A nanobody against the antiterminator Rof

An aspartate on a strand, offering both its carboxylate and its backbone to a partner, was the most distinctive residue of this site. It belonged to our target, the transcriptional antiterminator Rof from Acidithiobacillaceae.

Target sequence: MSAPAEPYVPISCALHSELELAAMRRRPLQLQLRNGRSLRGTITDVWTAYGREWLLLAVQSASSRSDYLIDLTQIEGAYAVQS

Starting nanobody: QVQLQESGGGLVQAGGSLRLSCAVSGIDFGEIGPYWYRQAPGKQRELVAIIIFEGMIRYADSAKGRFTISRDNTKNTVYLQMDNLKPEDTAVYYCNADLDMEQYWGQGTQVTVSS

This is the structural model for those sequences.
């Protein structure tokens, strides 16, 4: 089990609401993470565990699918995908 | 360094059962994964089952009620028990680990269900 590398820092209420709305509407998002990475996908689930909130992001390409479990505190921004 | 190895595939009659194993070496996977995916010929890879932490389990609709994912942390292994198998379950089954946003895949194990 890997421990978190950084102290817990909650996300803003505005970002939290945007993520929940996107999850409910199955709206594709591009997520910008604190470590500099960017992921594009659809939120398929959100839940609470270990005192934190998590989301499952489905990233689909033409021939494969990957699923990323992301601690909401690691998200710096969420942006709608055009079209 | 990080290795995932699937085993337990094979040929089975419709209605039968198989138990797949995914053994992880080179790292402790912690609370997350590995996940099970499958890919039938000519189809996109699809998620079959995930286990997150010690009780957060999700299944694809096609697997609900027939497949059971479980984990044995002492063996660093995740299992997929597949019951009441159908020909449409025929696919290569892969396990995947998502560790710190890095994806690791096994080589896959073939499951073939005859009618």
């Amino acid at each position: 089990m890997s421990a978190p590398a950084e102290p817990y820092v909650p996300i803003s209420c505005a970002l939290h609401s945007e993520l929940e709305l996107a999850a409910m509407r199955r709206r594709p998002l591009q997520l910008q993470l604190r470590n500099g990475r960017s992921l594009r996908g659809t939120i398929t689930d959100v839940w609470t565990a270990y005192g934190r909130e998590w989301l499952l992001l489905a990233v689909q390409s033409a021939s494969s699918r990957s699923d990323y479990l992301i601690d909401l505190t690691q998200i710096e921004g969420a942006y709608a995908v055009q079209s | 360094q990080v290795q995932l190895q699937e085993s337990g595939g094979g040929l089975v009659q419709a209605g039968g059962s198989l138990r797949l194993s995914c053994a992880v070496s080179g790292i402790d996977f912690g609370e997350i994964g590995p996940y099970w995916y499958r890919q039938a010929p000519g189809k996109q890879r699809e998620l079959v089952a995930i286990i997150i932490f010690e009780g957060m389990i999700r299944y694809a609709d096609s697997a609900k009620g027939r497949f059971t994912i479980s984990r044995d942390n002492t063996k660093n292994t995740v299992y997929l028990q597949m019951d009441n198998l159908k020909p449409e379950d025929t696919a290569v089954y892969y396990c995947n680990a998502d560790l710190d946003m890095e994806q690791y895949w096994g080589q896959g194990t073939q499951v073939t269900v005859s009618s």

Every structure and outcome here came from prediction, so effects on binding are plausible estimates rather than measurements. Numbering runs sequentially along each chain, not by an antibody scheme.

That aspartate was Rof's Asp67, and at the start the binder's Tyr35, Tyr37 and Gln103 gathered around it. CDR2 lay against Rof's Trp47, Tyr50, Trp54 and Leu69, while CDR3 reached its Leu33, Tyr68 and Ile70. Each step put mutations into the template, meaning the best nanobody so far.

1. We began with G33V/P34G in CDR1, where neither old residue had steady contact with Rof. The predicted gain was large, and this became the template. Val33 packed on Rof's Leu69, and Gly34 made no steady contact. The pose shifted, and the binder's Tyr35 now hydrogen-bonded to the backbone of Rof's Asp67 and Leu69. Added hydrophobic surface and a freer loop may both have helped.

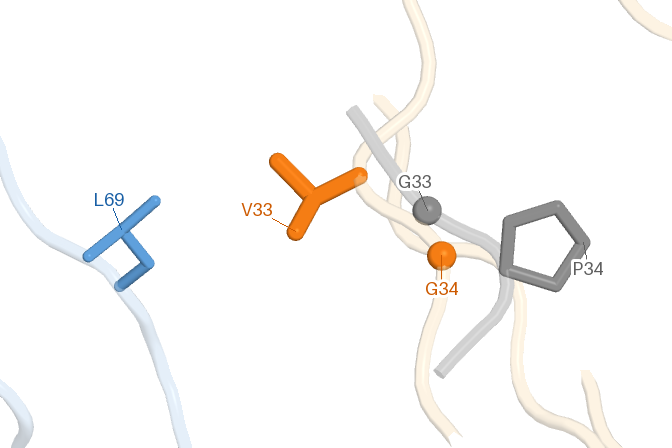
G33V/P34G near Rof's Leu69, with the old binder laid onto the new pose, old side chains gray, new ones orange and target residues blue. Only one of the repeated predictions is pictured each time, with dashes for its possible hydrogen bonds; the discussion ignores those that don't recur across predictions.

2. Next came G30S/Y35R/F53Y. Gly30 had bonded backbone to backbone with Rof's Met1, Tyr35 had held the Asp67 strand, and Phe53 had rested on Rof's Tyr50. The variant was far inferior by the score. No reliable pose emerged; perhaps arginine, despite its complementary charge, could not replace the ring against Asp67.

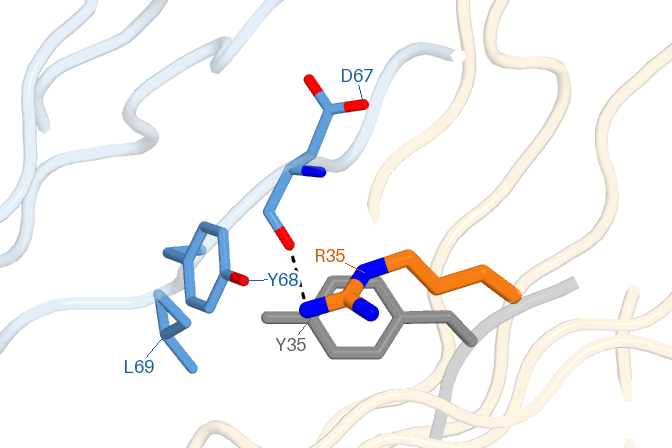
Y35R beside Rof's Asp67, Tyr68 and Leu69.

3. I52V/G55Q changed CDR2, where Ile52 had touched Rof's Met1, Trp54 and Leu69, and the Gly55 backbone had bonded to Rof's Tyr50. The modelled interface held about level, and the template stayed. The shorter Val52 lost Trp54, while Gln55 packed on and hydrogen-bonded to Tyr50, so the changes possibly offset each other.

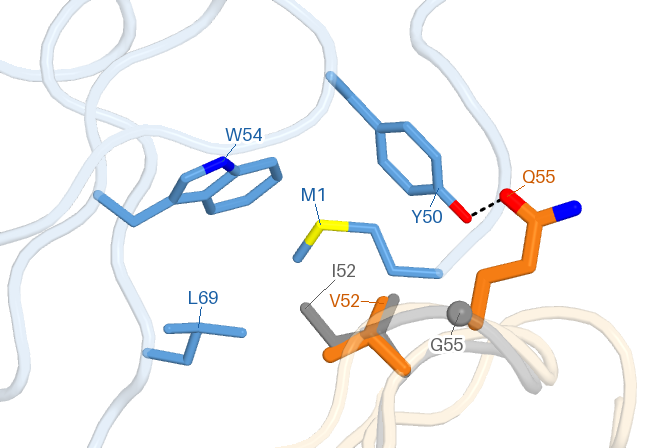
I52V/G55Q with Rof's Met1, Tyr50, Trp54 and Leu69.

4. Consider I50V/R58M/D98S. Ile50 had packed on Rof's Leu56, Arg58 had formed a salt bridge with its Asp45 while lying on its Trp47, and Asp98 had grazed its Tyr68. A large predicted loss followed. The binder could not be placed with confidence. Methionine cannot form a salt bridge, which was one possible cause among the three.

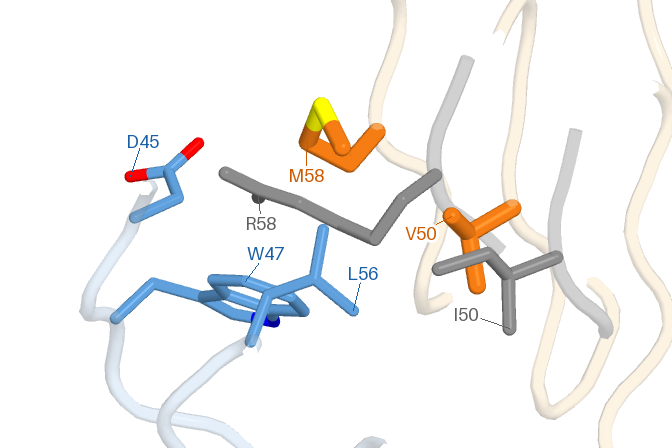
R58M and I50V near Rof's Asp45, Trp47 and Leu56.

5. Y35K/F53I/R58I replaced the binder's contacts with Rof's Asp67 strand, Tyr50 and Asp45, respectively. The modelled interface deteriorated. Lys35 kept a bond to the Asp67 backbone but none to Leu69, and Ile53 made no steady contact. Ile58 packed on Rof's Trp47 and Leu69, but that apparently did not repay the missing polar bonds.

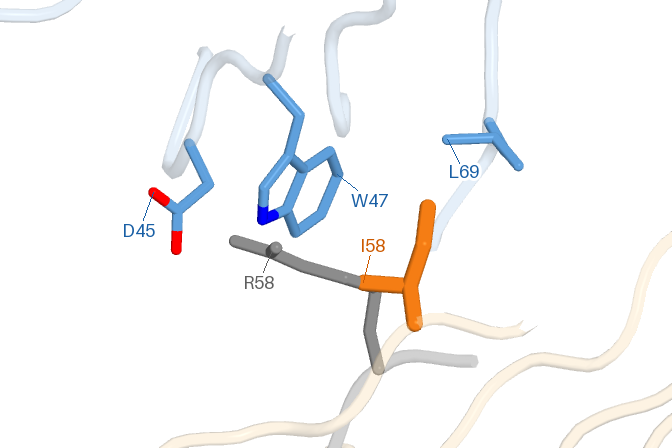
R58I with Rof's Asp45, Trp47 and Leu69.

6. In G30L/Y35G/D100T, the old residues had bonded to Rof's Met1, its Asp67 strand and its Asn35, in that order. By the score, the result was far inferior. Leu30 and Gly35 had no steady partners, and Thr100 only brushed Rof's Arg37. Stripping hydrogen bonds from such separate places probably explained the drop.

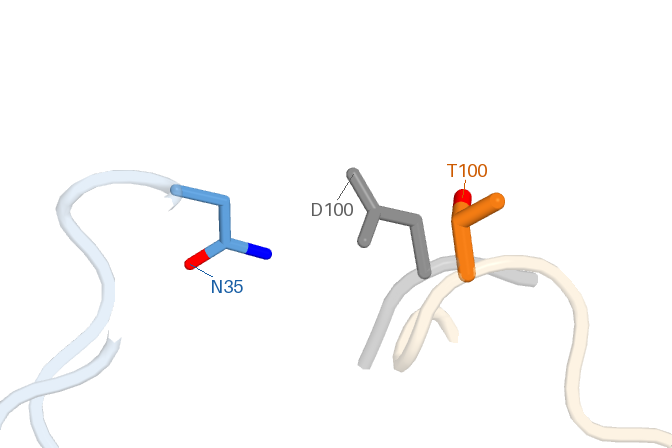
D100T beside Rof's Asn35.

7. Then came Y35F/G55M/R58L, at residues that had bonded to Rof's Asp67 strand, Tyr50 and Asp45. This brought a predicted loss. Phe35 still packed on Asp67 but, lacking a hydroxyl, made no bonds to the strand. Met55 packed on Tyr50, and Leu58 kept Rof's Trp47 without the salt bridge. Packing alone seemed insufficient, though the missing hydroxyl and charge could not be judged separately.

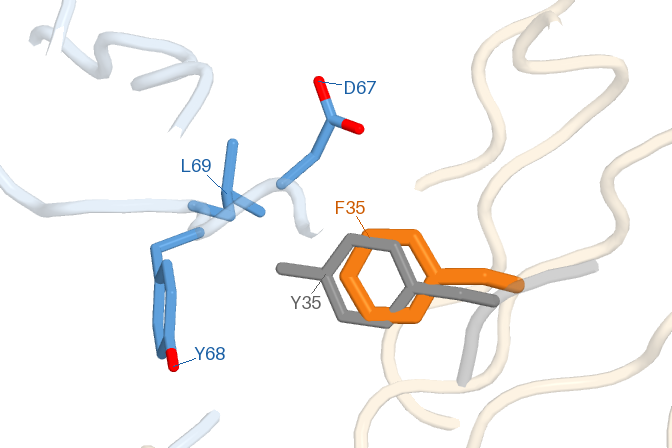
Y35F against Rof's Asp67, Tyr68 and Leu69.

8. R58G/D98E/M101A altered the bridge to Rof's Asp45, a light touch on its Tyr68, and Met101, which had nestled among its Leu33, Arg37, Leu39, Tyr68 and Ile70. The modelled interface deteriorated sharply, leaving no trustworthy pose. Glycine and alanine were presumably too small to cover the surfaces that the long side chains had buried.

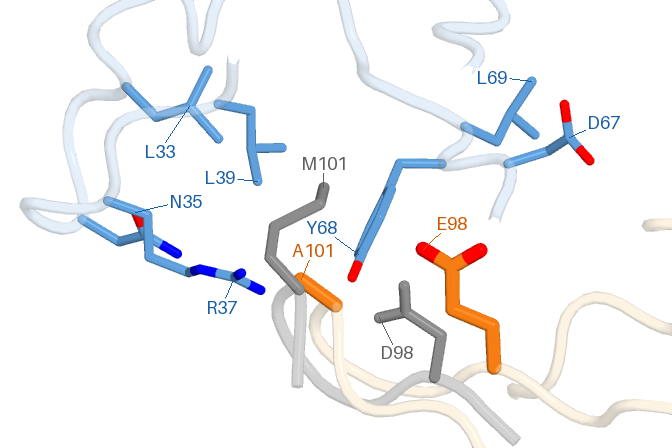
M101A and D98E near Rof's Leu33, Arg37, Leu39 and Tyr68.

9. With Y35N/R58L/Q103D, we revisited the bonds to Rof's Asp67 strand and Asp45, and changed Gln103, which had bonded to the Asp67 backbone and packed on Rof's Tyr68. The predicted loss was large. The pose was too uncertain to read, although a new carboxylate near Asp67 could have added repulsion to the loss of the salt bridge.

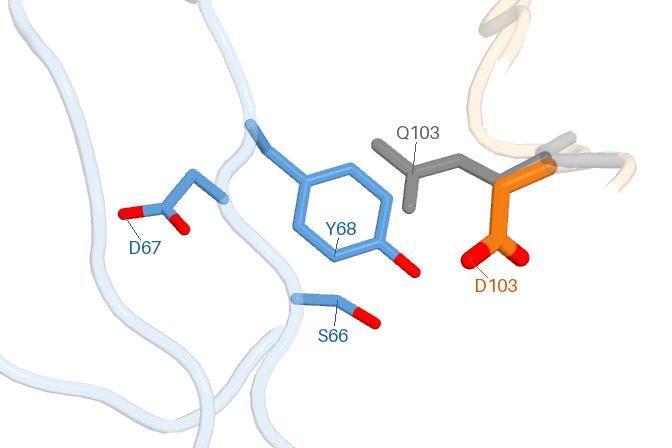
Q103D near Rof's Ser66, Asp67 and Tyr68, with the variant laid onto the earlier design's pose.

10. G30H/F53G changed the backbone partner of Rof's Met1 and the ring lying on its Tyr50. This pair proved inferior by the score. Neither new residue held a steady contact, and the binder's Asp100 lost a bond to Rof's Asn35. Either mutation might have loosened the fit.

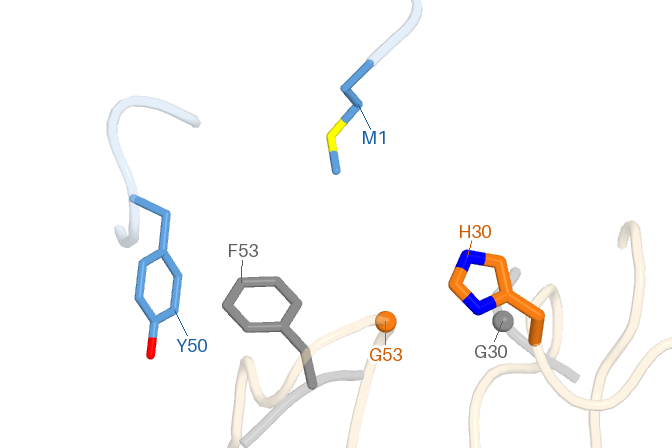
F53G/G30H with Rof's Met1 and Tyr50.

11. I52M/F53S/R58K reworked CDR2. Ile52 had touched Rof's Met1, Trp54 and Leu69, Phe53 its Tyr50, and Arg58 its Asp45 and Trp47. The modelled interface improved, and all three mutations were carried forward. Met52 packed on Trp54 and Leu69, Lys58 preserved the salt bridge and the Trp47 contact, and the binder's Ile57 gained a backbone bond to Tyr50. Ser53 made no steady contact, so that ring was apparently dispensable here. Flexible side chains may have let the loop settle.

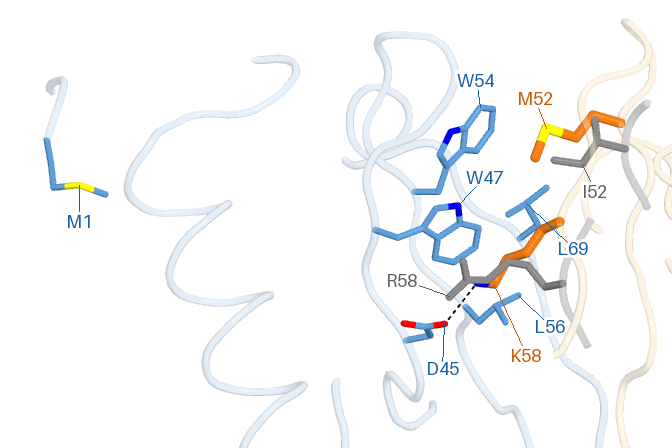
I52M and R58K among Rof's Asp45, Trp47, Trp54 and Leu69.

12. I57K/K58V/D98L changed the residue whose backbone bonded to Rof's Tyr50, the lysine paired with its Asp45, and the aspartate skimming its Tyr68. The variant was far inferior by the score and had no dependable pose. Removing the positive charge at binder position 58 was again a suspect, and a lysine next door evidently gave no rescue.

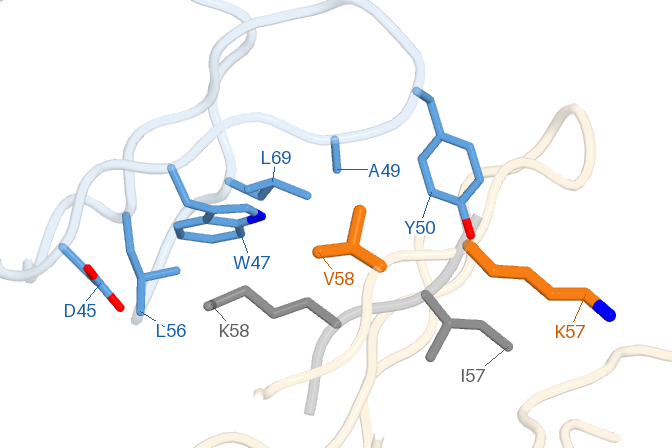
K58V and I57K near Rof's Asp45, Trp47 and Tyr50.

13. In Y35R/M56F/D100Y, Tyr35 had held Rof's Asp67 strand, Met56 had packed on its Tyr50 and Trp54, and Asp100 had bonded to its Asn35 and Arg37. A large predicted loss resulted. As with the earlier Y35R variant, no convincing pose appeared, though the new rings could also have crowded the interface.

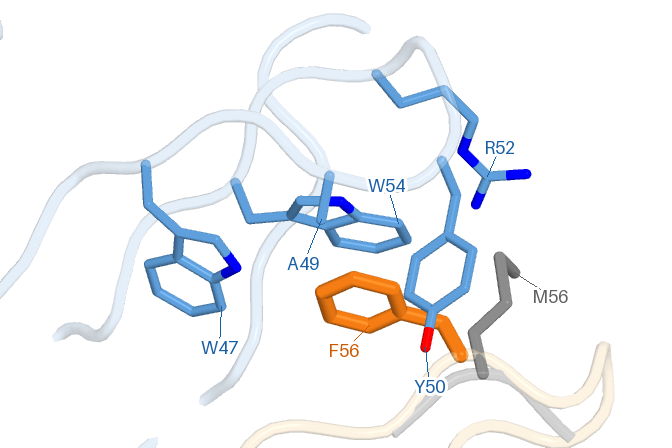
M56F near Rof's Trp47, Tyr50 and Trp54, with the variant laid onto the earlier design's pose.

14. We turned to M56G/I57T/M101Y. Met56 had lain on Rof's Tyr50 and Trp54, the Ile57 backbone had bonded to Tyr50, and Met101 had filled the patch around Rof's Leu33. A predicted gain made this the template. Tyr101 packed on Rof's Leu33, Asn35, Leu39 and Tyr68, and Thr57 kept the backbone bond. Gly56 hardly reached Tyr50, but the binder's Met52 now packed there. A broad ring plausibly suited the largely hydrophobic Leu33 patch, although its share of the gain was not isolated.

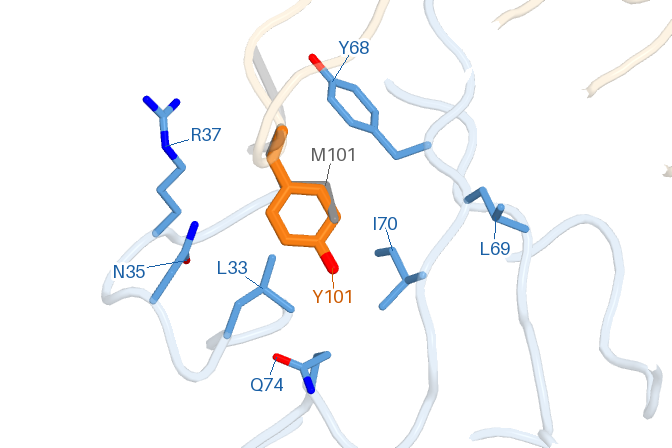
M101Y among Rof's Leu33, Asn35, Arg37, Tyr68 and Ile70.

15. K58R/D98E kept both charges, at the bridge to Rof's Asp45 and the slight contact with its Tyr68. The modelled interface deteriorated. Arg58 retained Rof's Asp45 and Trp47, Glu98 packed on Tyr68, and the binder's Thr57 lost its bond to Rof's Tyr50 while its Glu54 gained one. These contacts did not clearly explain the result.

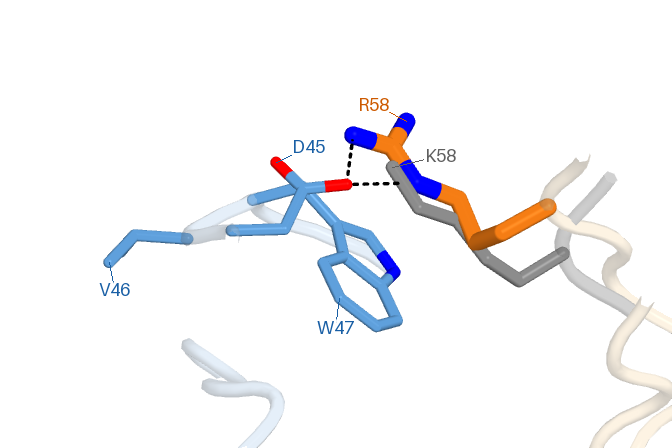
K58R beside Rof's Asp45, Val46 and Trp47.

16. T57M/D98I replaced the backbone partner of Rof's Tyr50 and the aspartate at the edge of its Tyr68. By the score, this was far inferior. Met57 kept the bond and Ile98 packed on Tyr68, but the binder's Gln103 lost Rof's Asp67 and Tyr68, and its Val33 lost Rof's Leu69. The branched isoleucine may have disturbed its neighbours.

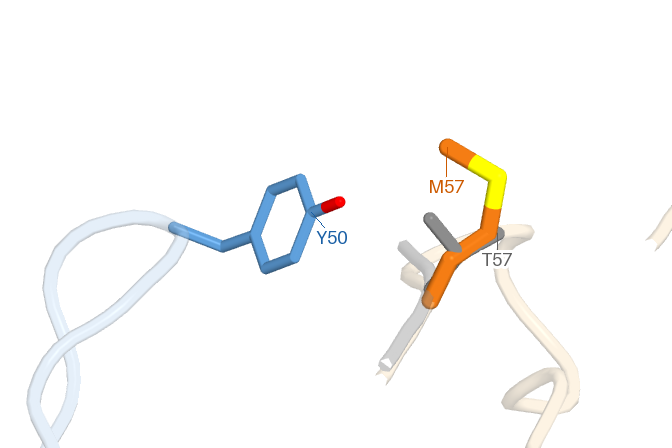
T57M next to Rof's Tyr50.

17. In Y35L/E102Y/Q103F, Tyr35 had bonded to Rof's Asp67 strand, Glu102 had grazed its Arg37, and Gln103 had bonded to its Ser66 and Asp67 and packed on Tyr68. The modelled interface deteriorated severely. Tyr102 packed on Arg37 and Phe103 along the strand, while Leu35 scarcely met Asp67. The added packing probably could not replace the strand's hydrogen bonds.

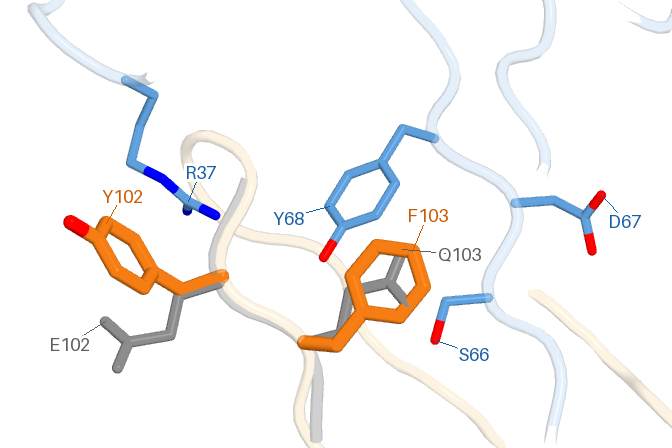
Q103F and E102Y with Rof's Arg37, Ser66, Asp67 and Tyr68.

The best design came from step 14 and carried G33V/P34G/I52M/F53S/M56G/I57T/R58K/M101Y. It was far superior to the start by the score, with a confidently predicted interface.

Final nanobody: QVQLQESGGGLVQAGGSLRLSCAVSGIDFGEIVGYWYRQAPGKQRELVAIIMSEGGTKYADSAKGRFTISRDNTKNTVYLQMDNLKPEDTAVYYCNADLDYEQYWGQGTQVTVSS

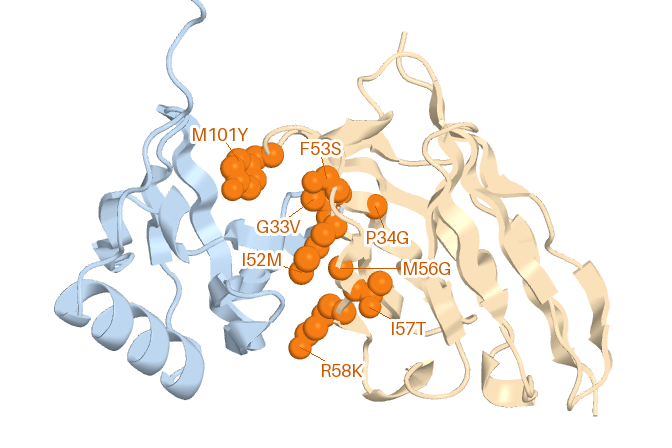
The whole final complex, with Rof pale blue, the binder pale orange and side chains that differ from the start as orange spheres.

So what did Rof want from a binder? The predictions favored hydrogen-bonding side chains along its Asp67 strand, supplied by the binder's Tyr35, Tyr37 and Gln103. They favored a long, positive side chain at binder position 58, here lysine, lying over Rof's Trp47 and pairing with its Asp45. Hydrophobic contact came from the binder's Val33 and Met52 on Rof's Leu69, its Ile50 on Rof's Leu56, and its Tyr101 in the patch around Rof's Leu33. The binder's Asp100 and the backbone of its Thr57 held Rof's loops at Asn35 and Tyr50, while binder positions 53 and 56 could be small.

The predictions argued against replacing the binder's Tyr35, Asp98, Asp100 or Gln103, or removing the charge at position 58. Every such variant lost ground, though always with other mutations present. Above all, they disfavored trading hydrogen bonds or the salt bridge for packing alone.